Student: A methionine on a helix of the target, a bacterial HPr domain-containing protein, lies against side chains from this nanobody's CDR1, CDR3 and framework. How should I read the mutations around this site?

The target is: MGAVSKDVTIVNKRGLHARASAKFVGTVAEMDGCRVTVTKDGTCAGGGSILGLMMLGAAKGDTVTLSCEGEAQEARLAELVELVETGFGEE

The starting binder is: QLQLVESGGGLVQAGGSMRLSCAASGSISGDVMGWHRQAPGKQRELVAAIAGSAIEYDDSVKGRFTISRDNTKNTVYLQMNSLKVEDTAVYYCARFVLEEDEMDRYWGQGTQVTVSS

In silico complex, binder last:
Amino acid sequence: MGAVSKDVTIVNKRGLHARASAKFVGTVAEMDGCRVTVTKDGTCAGGGSILGLMMLGAAKGDTVTLSCEGEAQEARLAELVELVETGFGEE
Amino acid sequence: QLQLVESGGGLVQAGGSMRLSCAASGSISGDVMGWHRQAPGKQRELVAAIAGSAIEYDDSVKGRFTISRDNTKNTVYLQMNSLKVEDTAVYYCARFVLEEDEMDRYWGQGTQVTVSS
């Protein structure tokens, strides 16, 4: 069973900064059995790593690739896509 | 990279140890500093990161690698113990600036680490 992935554009003013990264990690923490990664421009970070996500440097307007492999991967990918597309609950 | 210079890489036998250094041209206090690595044909992936007292490691290196920083020398270190052939990669020092509206990230030029069996 292969991973599913989707490119999404960062929409919130501050991008993938500390608070946004913490919200992403908090969501991934509920996704046992699914490996989540985020990639930007050839650099990959685990979905459970706040510092790794911040270090991607994903700013508003940047595209990142979300990848999920494992249990409920399509539904979980859709949930993470929605989190990013709605700006992590920020403006 | 004009602001980050890695050193300490080279050839080492499996089971050995190596220490990488990353000298920054300015203050690194208040920034996220990290080490990433890229093996041939693979994406660049986080190995270790440090921000203030917070430290994170990739699971593949936990217990074997230690990241540390010396803010008076503007230098970040990666101590690598119990090295495996799988650790062979170009290691990059990275700096992410923790200012409110700034998303700048800086990379060094990389240093090769080769672990032979």

Tutor: Every structure and effect here comes from comparing computed models, not from measurement. Each round mutates the running best, initially the starting binder. Numbering is sequential along each chain, not an antibody scheme.

Student: Say whether R105Y, in the binder's CDR3, raises binding.

Tutor: It doesn't; it lowers predicted binding. The arginine, though near the target's like-charged K40, hydrogen-bonds to the backbone of target M55 and L56 and rests against L56. The tyrosine variant has no reliably placed complex, so its contacts can't explain the loss.

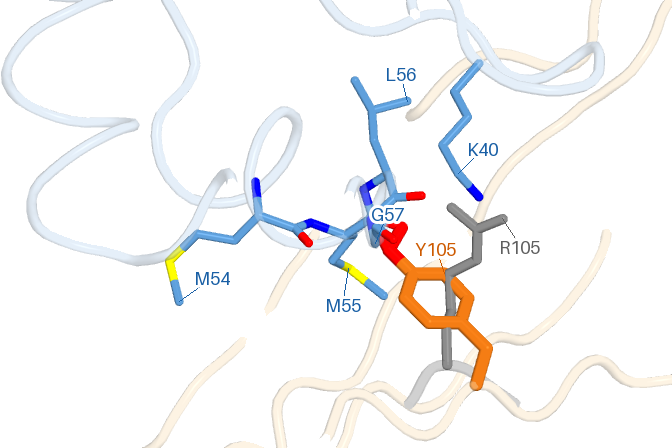
R105Y beside target K40, M55 and L56, with the old side chain gray, the new one orange and target residues blue. Throughout, dashed lines are the polar contacts of just the one model drawn; the discussion ignores those that don't recur across predictions.

Student: Does the A51L variant, in CDR2, bind more tightly than the running best?

Tutor: No, predicted binding is essentially unchanged. Alanine and leucine both lean on target L51. Binder L46 gains a backbone hydrogen bond with target C44, to no evident benefit.

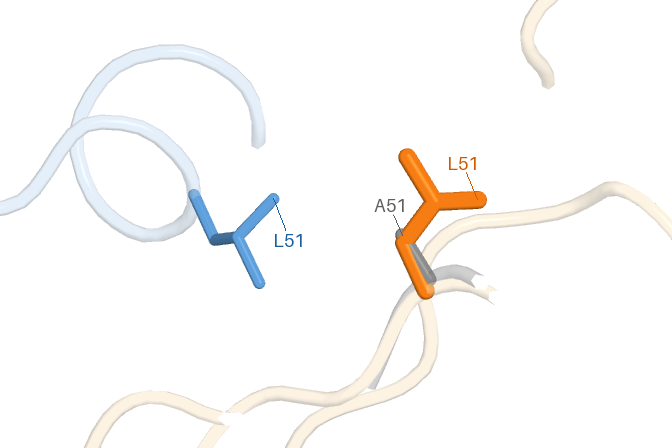
Binder mutation A51L beside target L51.

Student: Would R105W disrupt binding?

Tutor: Yes, predicted binding is severely disrupted. Tryptophan replaces the arginine that bonds to the target's backbone, and again no trustworthy arrangement emerges. Together with tyrosine, this suggests that bulky rings fit poorly here.

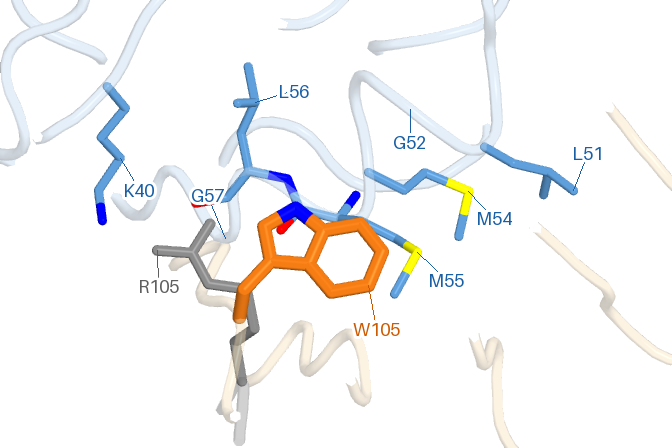
R105W laid onto the earlier design's pose, near target K40, M55 and L56.

Student: Is L98M, in CDR3, expected to increase affinity?

Tutor: No; no change is expected. Leucine only grazes target M54, while methionine reaches target H17. Meanwhile binder E100 loses its packing and salt bridge with target R14, so gain and loss may cancel.

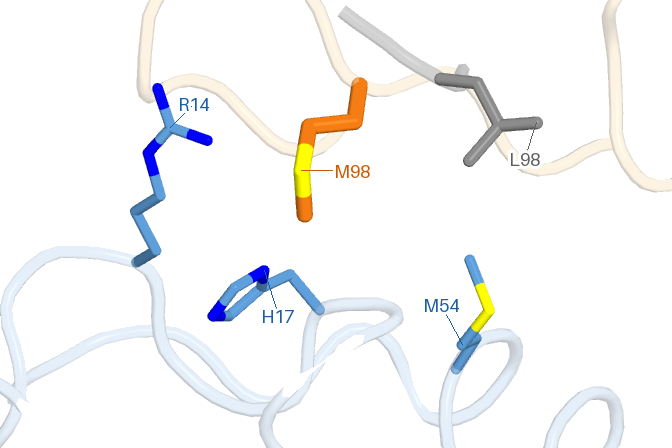
L98M with target R14, H17 and M54.

Student: Classify the effect of E100R, also in CDR3: enhancing, neutral or detrimental?

Tutor: Neutral, by prediction. Glutamate pairs with target R14, whereas arginine finds no lasting partner. Since even reversing the charge is tolerated, that salt bridge probably contributes little.

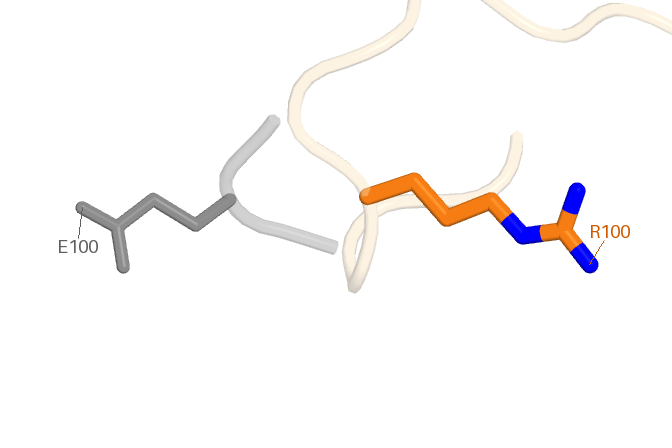
E100R, with the old binder laid onto the new pose and no target residue near enough to draw.

Student: Does F96L, in CDR3, raise binding?

Tutor: It does, by a large predicted margin. Phenylalanine contacts target M54, M55 and G57; leucine keeps just the methionines. A smaller, nonaromatic side chain may nestle better against them.

The loop's other contacts shift too. Binder M103 trades target A59 for H17, binder E100 swaps packing on target R14 for a backbone hydrogen bond, and binder R105 stops resting on target L56. F96L is carried forward.

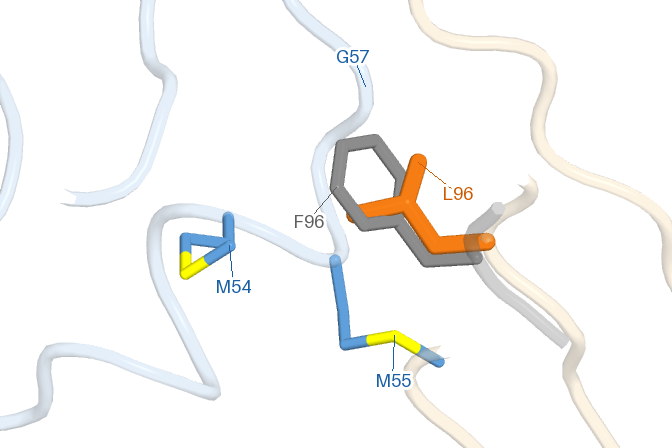
F96L with target M54, M55 and G57.

Student: Does adding A49I, in CDR2, give tighter binding than this running best?

Tutor: No; modelled binding is much weaker. Alanine sits against target L51. Isoleucine also reaches target M55, as binder A94 now does. However, binder E56 loses its packing and backbone hydrogen bond with target L51, and binder Q43 leaves target C44. The extra bulk seems to displace neighbouring contacts.

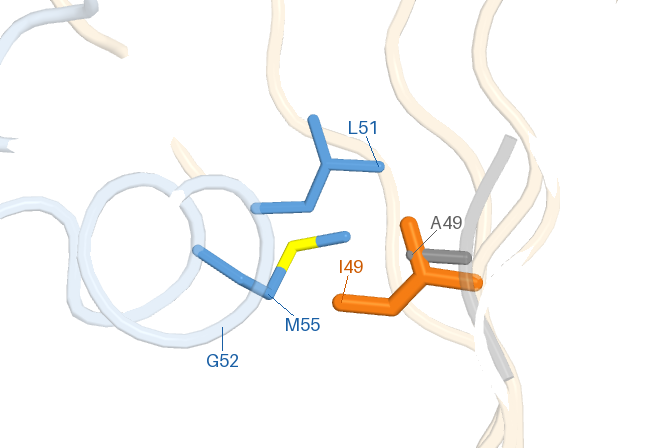
A49I with target L51, G52 and M55.

Student: Would E100Q disrupt binding?

Tutor: No, predicted binding looks undisturbed. Glutamate has a salt bridge and a backbone hydrogen bond with target R14, which glutamine merely brushes. As with E100R, the pairing appears dispensable, perhaps because water competes well for these charges.

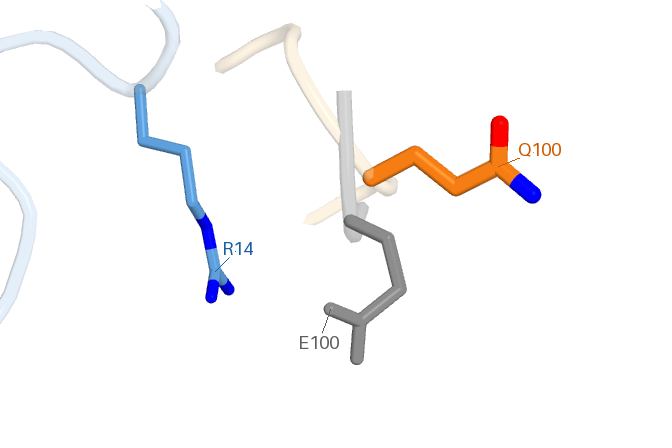
E100Q beside target R14.

Student: Is A94V, at the start of CDR3, expected to increase affinity?

Tutor: No; a large decrease is expected. Alanine makes only glancing contact with target M55, and the valine variant can't be positioned with confidence. There may be no room for a branched side chain, though no contacts confirm that.

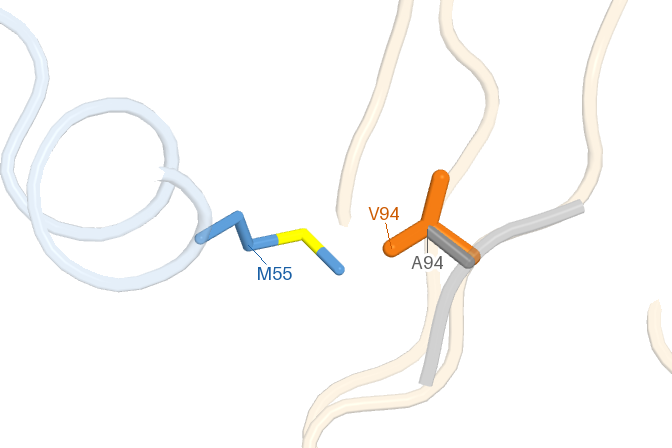
A94V beside target M55.

Student: Is E56Q, in CDR2, enhancing, neutral or detrimental?

Tutor: Detrimental, in the prediction. Both side chains hydrogen-bond to target S49 and the backbone of target I50 and L51, and both lie against L51, so the contacts don't explain it. Charge plausibly matters: backbone NH groups at the start of a helix generally favor a negative partner.

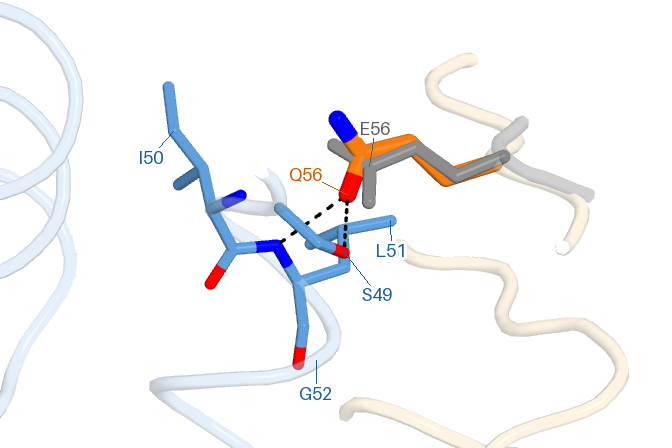
E56Q with target S49, I50, L51 and G52.

Student: Say whether I50E, in the binder's CDR2, raises binding.

Tutor: It does; predicted binding improves, and I50E joins F96L in the running best. Isoleucine and glutamate alike hardly reach target L51, so direct contacts leave the gain unexplained.

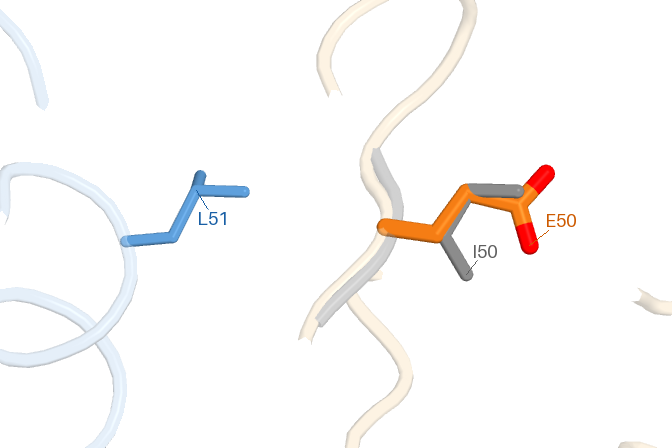
Binder mutation I50E beside target L51.

Student: Does the L96Y variant bind more tightly than the running best?

Tutor: No; computed binding is far weaker. Leucine nestles against target M54 and M55, while tyrosine holds no stable contact with the target. Leucine outperforms both phenylalanine and tyrosine, which suggests that this spot suits a compact aliphatic group.

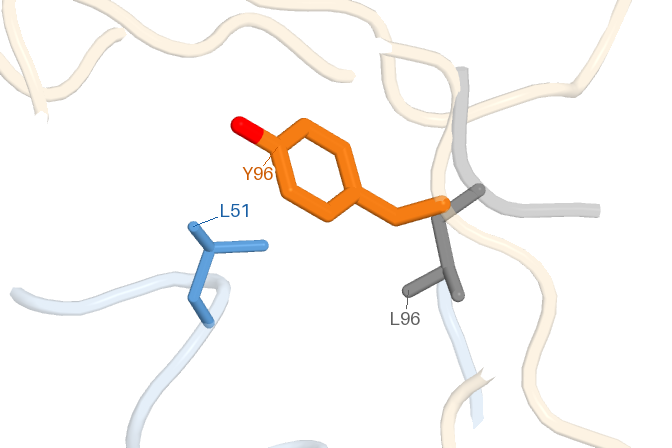
L96Y, with the old binder laid onto the new pose, near target L51.

Student: Would R105Y disrupt binding now that F96L/I50E is in place?

Tutor: Yes, predicted binding is badly disrupted. Tyrosine lies against target M55 and L56 and keeps the hydrogen bond to M55's backbone, but loses that to L56. Binder W107 also parts from target T43. Accommodating the ring may cost more than its packing returns.

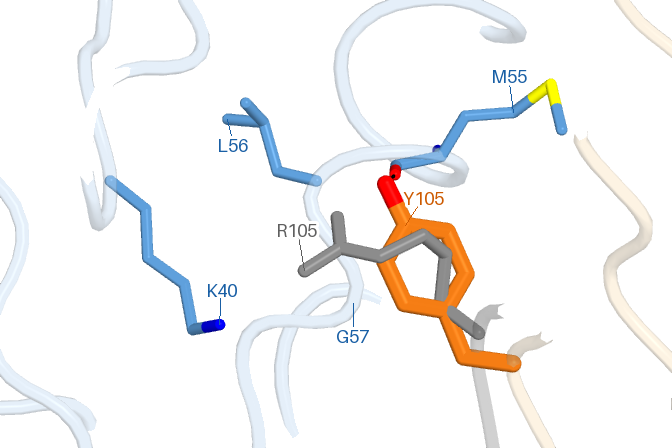
R105Y with target K40, M55, L56 and G57.

Student: Is G34I, in CDR1, expected to increase affinity?

Tutor: No; a steep decrease is expected. Glycine scarcely meets target M55. Isoleucine presses on it, while binder V32 shifts from M55 to target L51, and binder E56 loses its hydrogen bonds to the backbone of target I50 and L51. New contacts from binder Q43 to target G42 and binder M103 to target M54 don't compensate. Glycine probably leaves room that the target's helix needs.

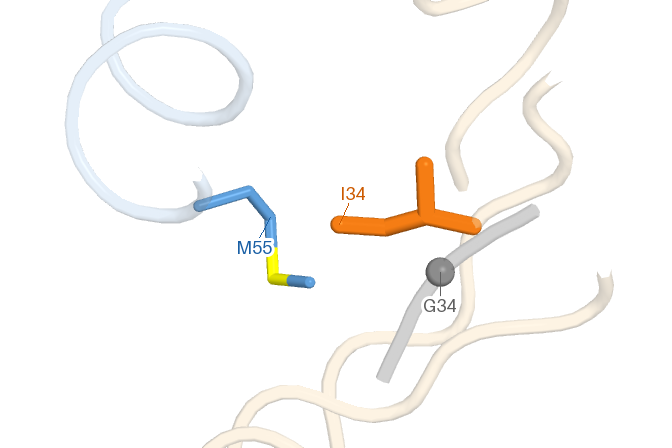
G34I beside target M55.

Student: How would you classify A54L, in CDR2: enhancing, neutral or detrimental?

Tutor: Neutral, as modelled. Leucine turns alanine's faint touch on target L51 into real packing, while binder M103 loses target G57. As with A51L, more hydrophobic bulk beside target L51 seems to add nothing.

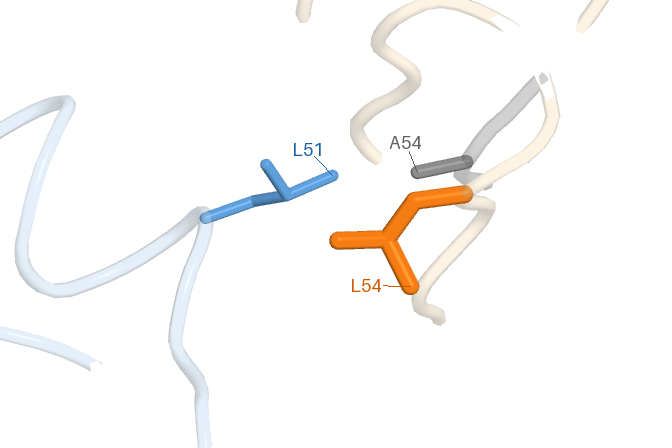
A54L beside target L51.

Student: Say whether R105L raises binding.

Tutor: It does, in the prediction, and it is carried forward. Leucine gives up arginine's hydrogen bonds to the backbone of target M55 and L56 and settles against M55. The positive charge near target K40 disappears, and binder D101 gains packing and a salt bridge with target K13.

Relief of repulsion is unlikely to be the whole reason, since tyrosine and tryptophan also remove the charge. Leucine's smaller, nonaromatic shape probably matters.

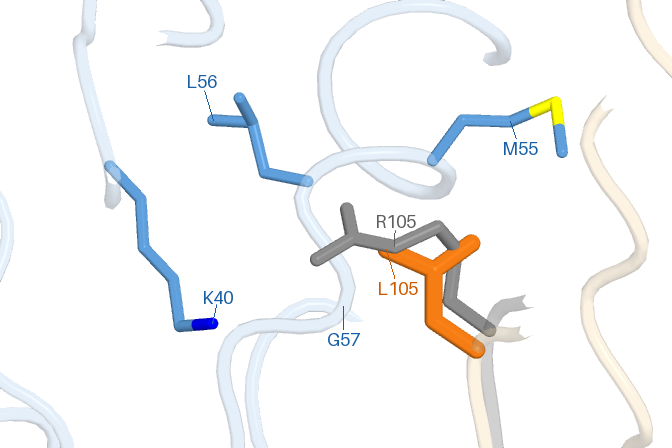
R105L with target K40, M55, L56 and G57.

Student: Does the V97S variant, in CDR3, bind more tightly than the running best?

Tutor: No, predicted binding is about the same. Neither valine nor serine keeps in contact with the target. Binder D101 stops packing against target K13, at no apparent cost, and the running best retains valine.

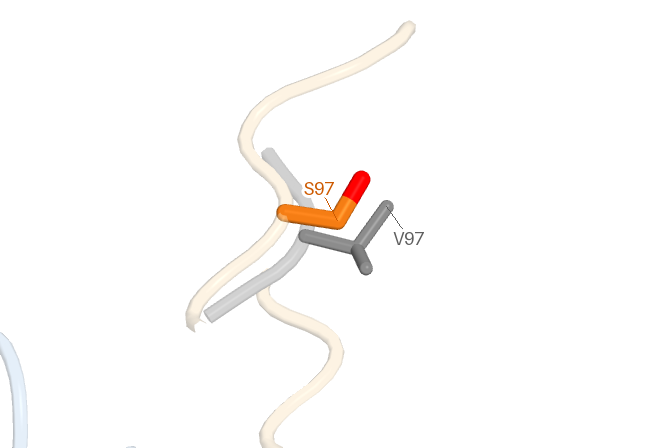
V97S, with no target residue near enough to draw.

Student: Which design is best overall?

Tutor: The I50E/F96L/R105L variant. It is predicted to bind far better than the start, and its interface is modelled with confidence.

Its sequence is: QLQLVESGGGLVQAGGSMRLSCAASGSISGDVMGWHRQAPGKQRELVAAEAGSAIEYDDSVKGRFTISRDNTKNTVYLQMNSLKVEDTAVYYCARLVLEEDEMDLYWGQGTQVTVSS

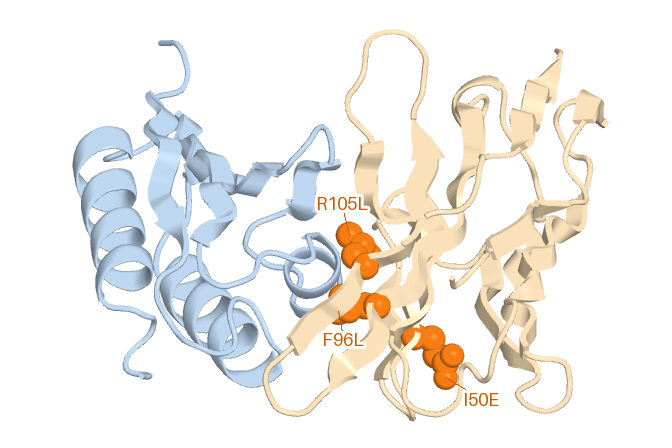
The whole final complex, with the target pale blue, the binder pale orange and the I50E/F96L/R105L side chains as orange spheres.

Student: So what does this target want from a binder?

Tutor: The predictions favor a close, uncrowded fit around the target's helical L51, M54 and M55. On the binder, that means leucine at 96 and 105, with V32 and H36 also meeting target M55, and small residues at G34, A49 and A94.

They also favor glutamate at binder 56, bonding to target S49 and the start of the helix, and at binder 50, for reasons the contacts don't reveal. Binder R44 pairs its backbone with target G42 and C44, and binder D101 forms salt bridges with target K13 and R14, though no round tests either position. Binder positions 51, 54, 97, 98 and 100 tolerate the mutations tried, without gain.

The predictions argue against aromatic rings at binder 96 or 105, branched bulk at 34, 49 or 94, and removing the charge at 56.